User: The target is the Nif11 domain-containing protein from Cyanophyceae.

Target sequence: MNKQKLLDRAREFGGEARANYRADVITKADRDDLVSAAGLSDWGDFPEDLRRELIAAFAEGYRSESKHYI

Starting binder: MSPEEILKEIKKNKDDKEIVGKLINVLIAHALIDPEETLSIAQELLAEGYMDAEAFEYVANPDEIREMMSDDFMEKVEEALKELEAQQ

In silico complex, binder last:
């Protein structure tokens, strides 16, 4: 799985969380999806730097979603 | 803003999803500082229907959630608190 596709998907998850008035923290369900998309077994299998980038992409998506968000 | 004050503000603004959502993020941040009081308040919010199970899970697992929050999460919570206080 290519890194940019994972980042794009995490950003989409953040936008969905904002659109549904959920918290600005990546969920286990979102993490499990990213793990599966990468062909890994669990979140901890990602390199630490990539985990931080995925979390940052989620937050970016959350904060950029719609002009009606907080 | 204390967890008790957050509870009161959520009940006061229960029909404003934007304000409630902002207050929930503030509550999650508070769980990192004072987990016992925050959990007690979150349990009441969950039981009364002001908080969904997903948001409650963040408060109930503060050590786990530190690794999942963005680097600027606390900065954004602080900005949200200033905005909420300015409405008083």
């Amino acid at each position: 799985m290519n890194k940019q596709k994972l980042l794009d998907r995490a950003r989409e998850f953040g936008g969905e969380a904002r659109a549904n008035y959920r918290a600005d923290v990546i969920t286990k369900a979102d993490r499990d999806d990213l793990v599966s998309a990468a062909g890994l077994s669990d979140w901890g299998d990602f390199p630490e730097d990539l985990r931080r980038e995925l979390i940052a992409a989620f937050a970016e998506g959350y904060r950029s979603e719609s002009k009606h968000y907080i | 803003m204390s967890p008790e004050e957050i509870l009161k503000e959520i009940k006061k603004n229960k029909d404003d999803k934007e304000i409630v959502g902002k207050l929930i993020n503030v509550l999650i941040a508070h769980a990192l500082i004072d987990p016992e009081e925050t959990l007690s308040i979150a349990q009441e919010l969950l039981a009364e229907g002001y908080m969904d199970a997903e948001a409650f899970e963040y408060v109930a697992n503060p050590d786990e959630i530190r690794e999942m929050m963005s680097d600027d999460f606390m900065e954004k919570v602080e900005e949200a608190l200033k905005e909420l206080e300015a409405q008083q």

Advisor: Every structure and every effect on binding described here is predicted by computation, not measured.

User: What do Phe56Tyr and Met69Leu do to the binder in the first round?

Advisor: The variant is predicted to bind far worse, so the starting sequence remains the working design. Phe56, in helix 4, has no steady target contact, while the backbone of Met69, in a loop, hydrogen-bonds to target Arg52. The variant cannot be placed reliably on the target, and the old contacts don't explain why.

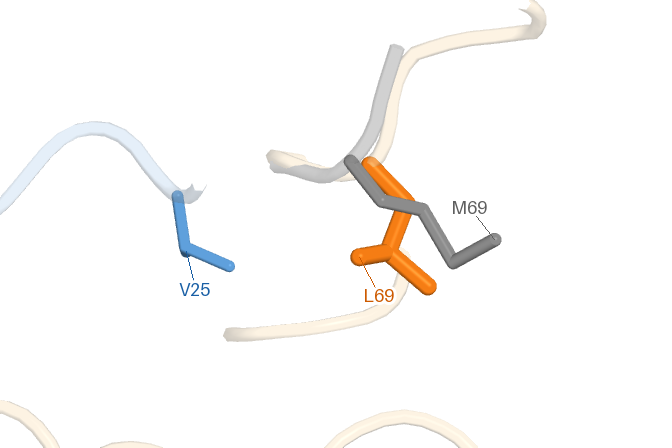
Met69Leu near target Val25, with the old side chain gray, the new one orange and target residues blue. Only one of the repeated predictions is pictured each time, with dashes for its possible hydrogen bonds; the description keeps to bonds found in a majority of the models.

User: What about Gly21Ser, Met68Phe and Met69Leu?

Advisor: This combination outperforms the start in silico and becomes the working design. In helix 2, Ser21 reaches target Tyr21, which glycine does not. In helix 5, Phe68 takes over methionine's place against target Ile26, Arg31 and Trp43, where a rigid aromatic ring may fit more snugly. Leu69 keeps the backbone bond to Arg52 and adds contact with target Val25. Elsewhere, binder Asn25 gains a hydrogen bond to target Tyr62, while binder Tyr58 and Phe73 lose some packing. No single mutation can take the credit.

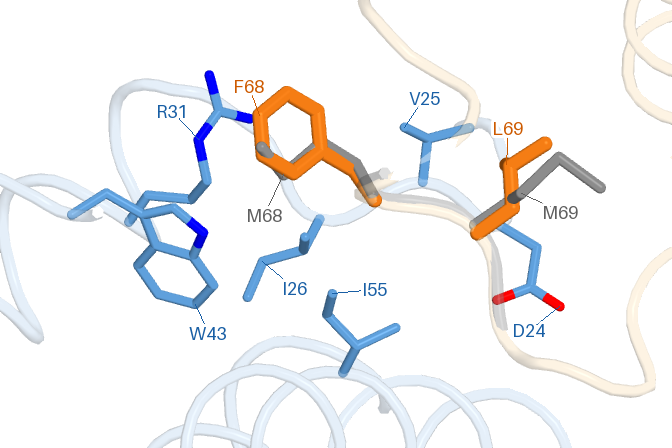
Met68Phe and Met69Leu with target Val25, Ile26, Arg31 and Trp43.

User: Next come Glu18Ala and Lys76Val.

Advisor: They make a poorer predicted binder and are dropped. Glu18 forms a salt bridge with target Arg18, whereas alanine only rests against target Tyr21. In helix 6, Val76 removes a positive charge close to target Arg63 and touches both it and Asp24. The lost salt bridge plausibly outweighs that relief.

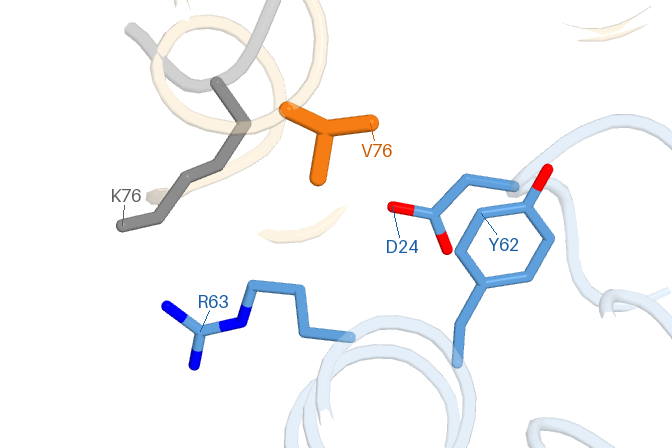
Lys76Val beside target Asp24, Tyr62 and Arg63.

User: How do Tyr58Glu, Phe73Leu and Lys76Tyr fare?

Advisor: Predicted binding is far worse, with no dependable bound arrangement. In the working design, Tyr58 lies against target Ala23 and Val25, Phe73 against Asp24, and Lys76 against Arg63. Putting a charge on the nonpolar Ala23 and Val25 patch is a likely cost, though the other mutations may contribute.

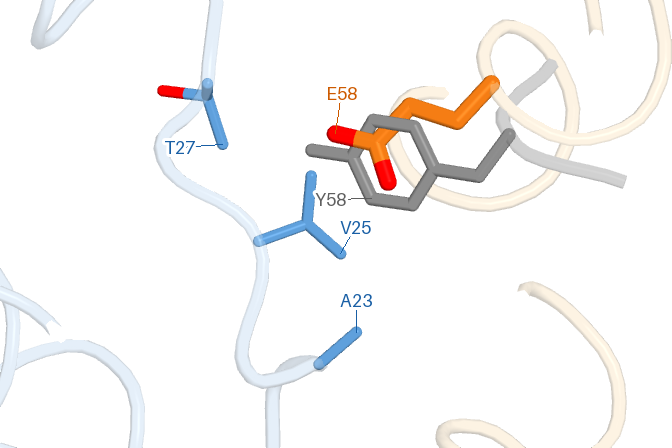
Tyr58Glu near target Ala23, Val25 and Thr27.

User: And Glu54Val with Phe68Met?

Advisor: The pair underperforms the working design in silico. Glu54, in helix 4, leans on target Thr27, which the shorter valine hardly reaches. Met68 meets the same Ile26, Arg31 and Trp43 as phenylalanine, but its flexible chain may fill the site less well.

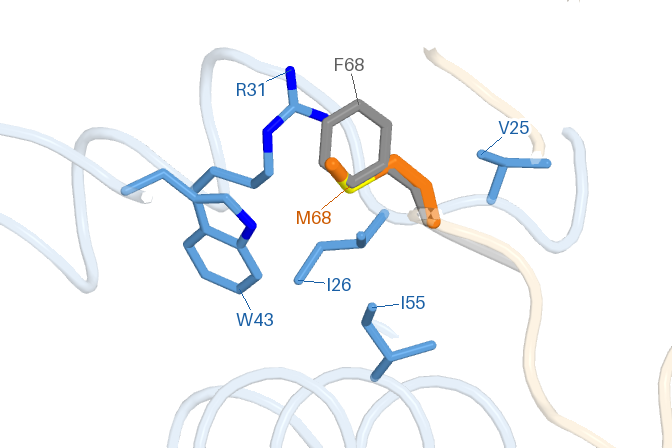
Phe68Met among target Ile26, Arg31 and Trp43.

User: What if Phe68Met comes with Glu18Lys and Lys76Glu?

Advisor: That variant is also predicted to bind worse. Glu76 turns a like-charge encounter with target Arg63 into a salt bridge. However, Lys18 gives up the bridge to target Arg18, and Met68 loses touch with Trp43. The new charge pair apparently cannot make up for these losses.

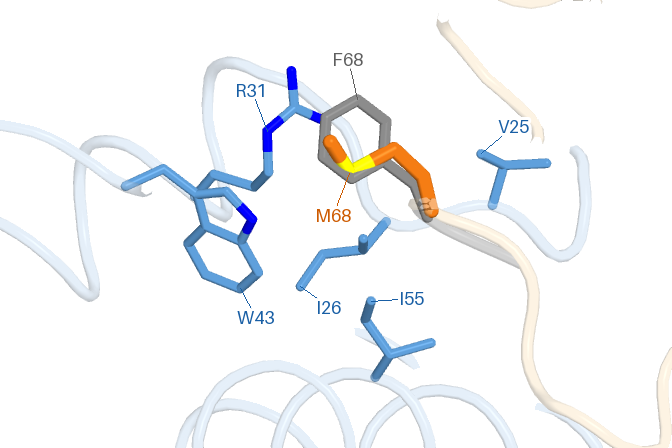
Phe68Met with target Ile26, Arg31 and Trp43 around it.

User: What happens with Ile65Thr and Glu78Arg?

Advisor: The result is a better predicted binder, and both mutations join the working design. Thr65, in helix 5, settles against target Val25, where isoleucine makes no steady contact, while binder Leu69 eases away from that valine. Position 78, in helix 6, has no lasting target contact with either side chain. The smaller threonine may fit better, but an indirect effect of Arg78 is also possible.

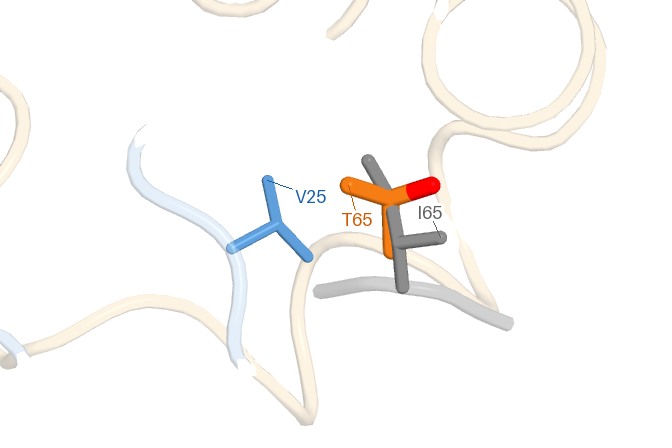
Ile65Thr next to target Val25.

User: The next round has Glu18Lys, Tyr58Leu and Phe68Ile.

Advisor: It underperforms by a wide margin in silico. Lys18 cannot pair with target Arg18. Leu58 keeps target Val25 but loses Ala23, and Ile68 picks up Val25 but loses Trp43. Other binder residues gain some packing, yet the Asn25 bond to target Tyr62 and the Thr65 contact disappear. Aliphatic side chains seem to cover this surface less well than the rings, although the charge reversal clouds the comparison.

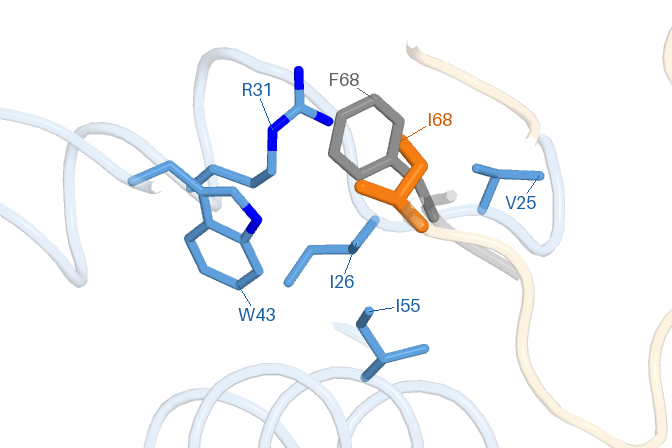
Phe68Ile near target Val25, Ile26, Arg31 and Trp43.

User: What about Ala47Lys, Phe56Tyr and Lys76Ser?

Advisor: Predicted binding is about the same, and the working design stays. Position 47, in helix 3, and position 56 have no steady target contact before or after. In this working design Lys76 forms a salt bridge with target Asp24 while sitting near the positive Arg63. Serine still touches Arg63 but gives up both the attraction and the repulsion, which may cancel out.

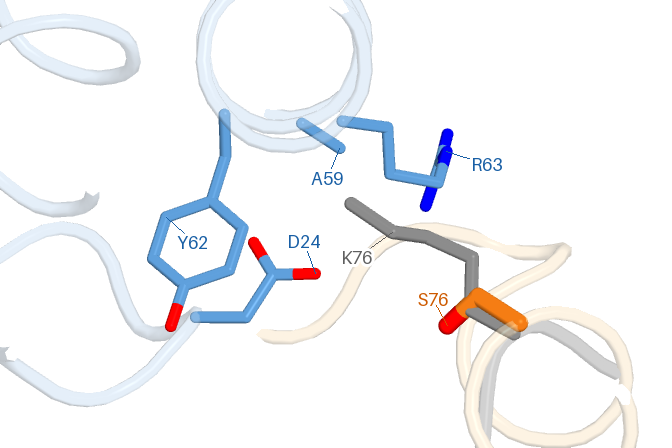
Lys76Ser with target Asp24 and Arg63.

User: How do Glu18His, Asn25Leu and Glu67Arg turn out?

Advisor: They yield a much poorer predicted binder, sitting in a shifted position. His18 hydrogen-bonds to target Arg18 in place of the salt bridge. Leucine cannot make Asn25's hydrogen bonds to target Tyr62 and the Asp24 backbone. Position 67 goes from grazing target Ile55 to grazing Asp42. Binder Tyr58 and Lys76 find new bonds to the target backbone, but these seem a poor exchange for the polar anchors of helix 2.

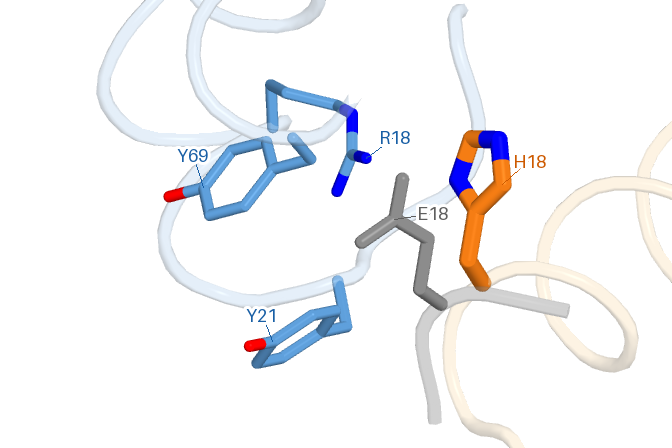
Glu18His beside target Arg18 and Tyr21.

User: And Leu69Glu with Ser70Ala?

Advisor: This pair is predicted to bind far worse and has no convincing placement. Both loop residues only brush the target in the working design: Leu69 at Asp24, Val25 and Ile55, and Ser70 at Ile55 and Ala59. Glutamate may be unwelcome among acidic and nonpolar neighbors, or the loop may change shape.

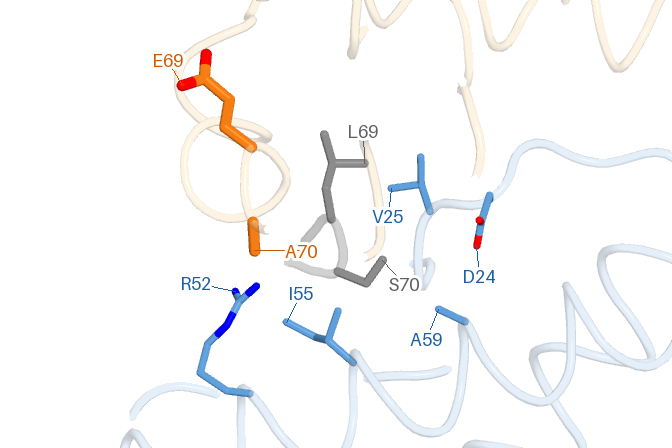
Leu69Glu and Ser70Ala laid onto the earlier design's pose, near target Asp24, Val25, Ile55 and Ala59.

User: What do Ser21Trp, Phe73Tyr and Lys76Tyr do?

Advisor: The variant falls far behind the working design in silico, despite added contacts. Trp21 spreads over target Arg18, Tyr21 and Tyr62, hydrogen-bonding to Tyr62 and the Arg22 backbone, where serine meets only Tyr21. Tyr73 stays on target Asp24, and Tyr76 keeps Arg63 but loses the Asp24 salt bridge. Ser76 loses that bridge without evident harm, so the contacts don't explain the drop. Crowding by the larger side chains is one possibility.

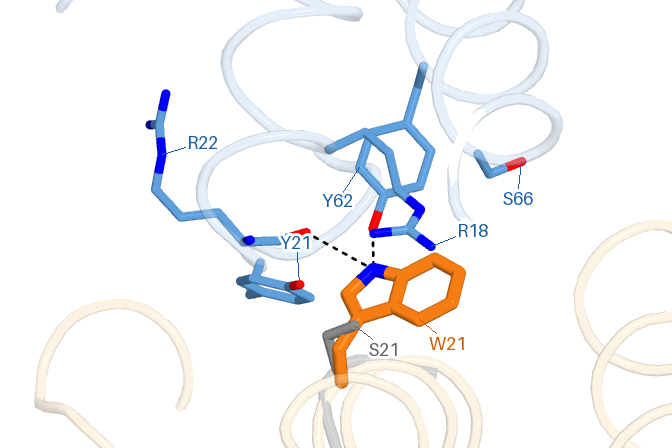
Ser21Trp with target Arg18, Tyr21, Arg22 and Tyr62.

User: Next are Ser70Ala and Asp72Tyr.

Advisor: They give a far poorer predicted binder, for which no reliable complex emerges. Tyrosine cannot replace the salt bridge from Asp72, in the loop, to target Arg63. Ser70 only skims target Ile55 and Ala59, but Ser70Ala also appears in the Leu69Glu variant, so its hydroxyl may matter to the loop.

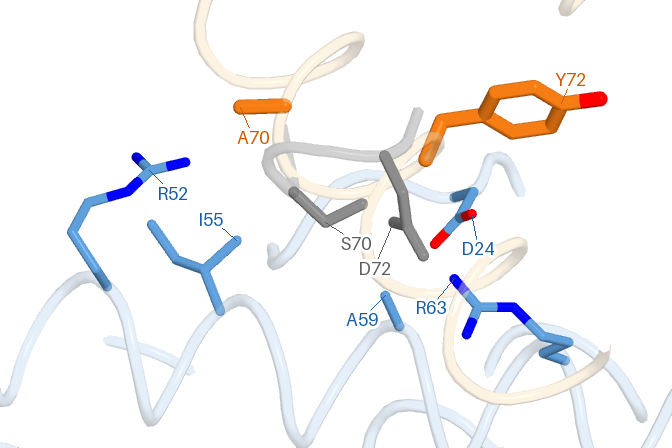
Ser70Ala and Asp72Tyr laid onto the earlier design's pose, near target Ile55, Ala59 and Arg63.

User: What about Ala47Lys and Lys76Ser, this time without Phe56Tyr?

Advisor: They perform about level with the working design in silico and are not kept. Lys47 again has no steady target contact. Ser76 loses the Asp24 salt bridge, but both it and binder Ser70 hydrogen-bond to target Arg63. Since the outcome is alike with or without Phe56Tyr, that mutation looks roughly neutral in this background.

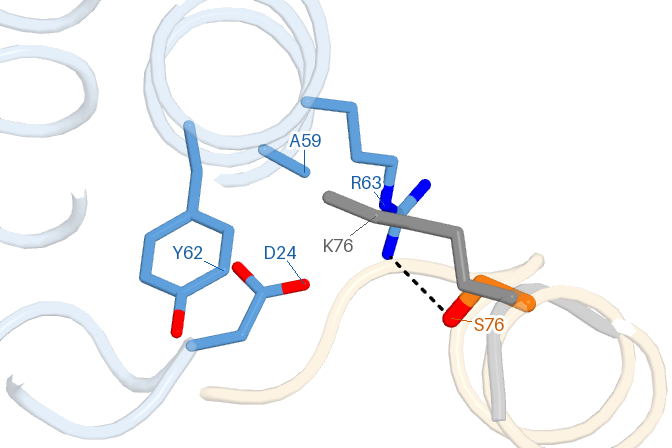
Lys76Ser near target Asp24, Ala59 and Arg63.

User: And Glu67Asn with Lys76Arg?

Advisor: The variant is neither a better nor a poorer predicted binder, so the working design stands. Asn67 grazes target Ile55 just as glutamate does. Arg76 keeps the Asp24 salt bridge and reaches target Ala59, hydrogen-bonding to its backbone. It also keeps a positive charge beside Arg63, which may limit any benefit.

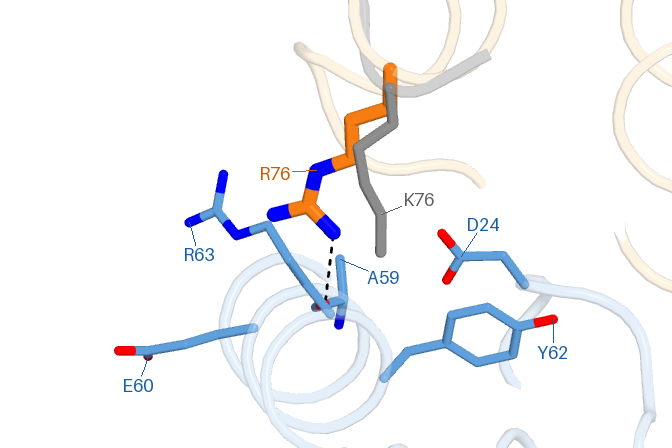
Lys76Arg with target Asp24, Ala59 and Arg63.

User: How do Glu54Asn, Phe68Met and Asp71Glu do?

Advisor: Together they are predicted to bind worse. Asn54 sits closer against target Thr27, and Met68 retains Ile26, Arg31 and Trp43. Asp71, in the loop, forms a salt bridge with target Arg52, but the longer glutamate scarcely reaches it, suggesting that geometry matters as well as charge. Binder Thr65 also leaves target Val25, though Ile28, Tyr58 and Leu69 gain contacts there.

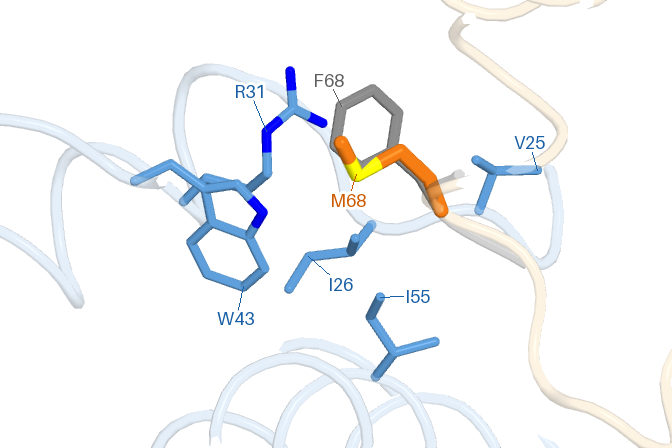
Phe68Met against target Ile26, Arg31 and Trp43.

User: What about Lys17Tyr and Ser70Glu?

Advisor: They underperform badly in silico, leaving the binder without a credible position. Lys17, in helix 2, normally lies along target Tyr21, and Ser70 sits at the edge of target Ile55 and Ala59. A larger, charged residue may not fit there, but the ring at position 17 could also be responsible.

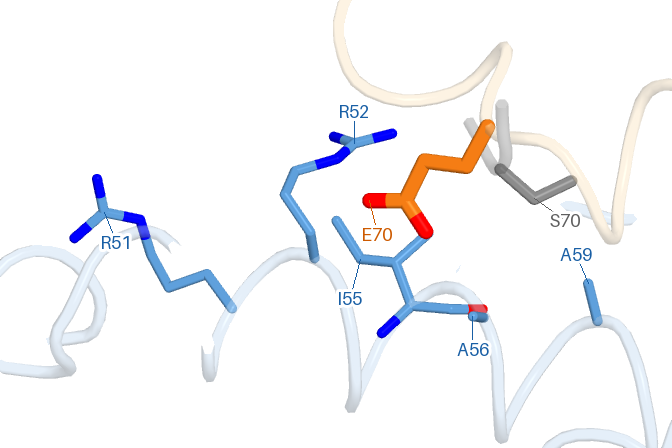
Ser70Glu laid onto the earlier design's pose, near target Arg52, Ile55 and Ala59.

User: And Phe68Met with Asp71Thr?

Advisor: This is a poorer predicted binder. Neutral Thr71 loses the salt bridge to target Arg52, Met68 keeps Ile26 and Arg31 but not Trp43, and binder Thr65 slips off Val25. Every variant that restores Met68 underperforms, which points toward phenylalanine, although the reversal never occurs alone.

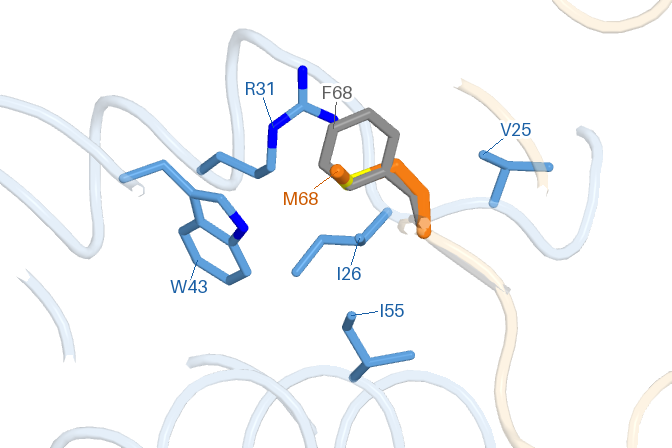
Phe68Met in the site formed by target Ile26, Arg31 and Trp43.

User: What do Lys17Leu and Ser21Tyr do?

Advisor: The variant is predicted to bind far worse, and its placement is too uncertain to give contacts. Both original residues rest on target Tyr21. As with Ser21Trp, a bulky ring at binder position 21 may crowd this spot, though losing Lys17 may count too.

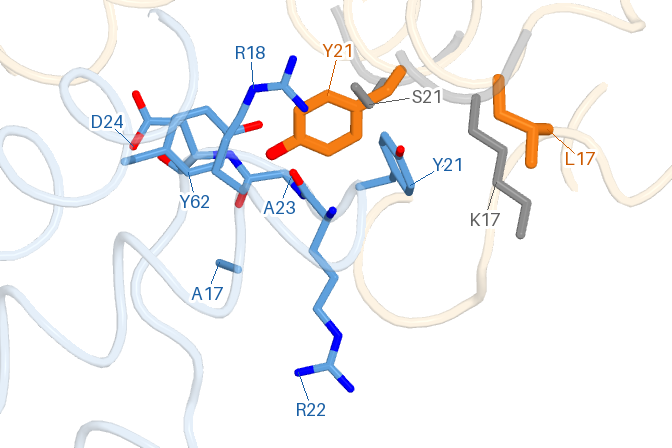
Ser21Tyr and Lys17Leu laid onto the earlier design's pose, near target Arg18, Tyr21 and Tyr62.

User: Which design comes out best overall?

Advisor: The one from the seventh round, carrying Gly21Ser, Ile65Thr, Met68Phe, Met69Leu and Glu78Arg. It is predicted to bind far better than the start, with a confidently modelled interface.

Final binder: MSPEEILKEIKKNKDDKEIVSKLINVLIAHALIDPEETLSIAQELLAEGYMDAEAFEYVANPDETREFLSDDFMEKVREALKELEAQQ

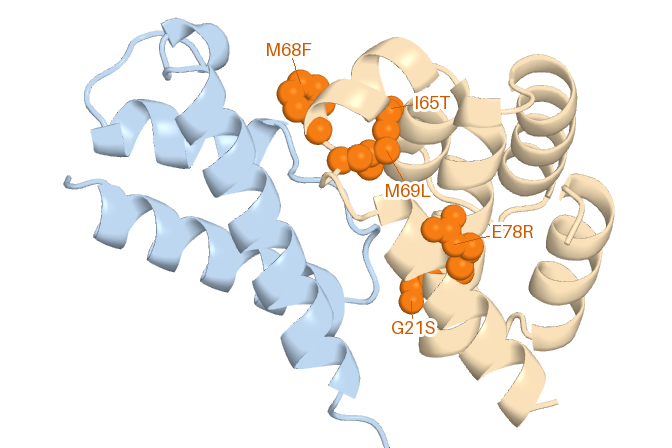
The whole final complex, with the target pale blue, the binder pale orange and the side chains that differ from the start as orange spheres.

User: So what does this target want from a binder?

Advisor: The predictions favor close packing around the target's loop from Tyr21 to Thr27, flanked by acidic residues that meet its arginines. Because the mutations come in groups, the preference at each position is an inference.

For packing, they favor aromatic rings: binder Phe68 against target Ile26, Arg31 and Trp43, Tyr58 over Ala23 and Val25, and Phe73 on Asp24. The compact Thr65 suits Val25, while Lys17 and a small Ser21 suit target Tyr21.

For polar contacts, they favor binder Glu18 with target Arg18, Asp71 with Arg52, and Asp72 with Arg63, along with Asn25 bonding to Tyr62 and the Asp24 backbone. Position 76, between target Asp24 and Arg63, is more forgiving, with lysine, arginine and serine all appearing in comparable designs.

The predictions argue against removing those acids, lengthening Asp71, replacing the rings with aliphatic side chains, putting a bulky residue at position 21, placing glutamate at 58 or 69, or changing Ser70. Extra contacts alone are no sign of a better predicted binder.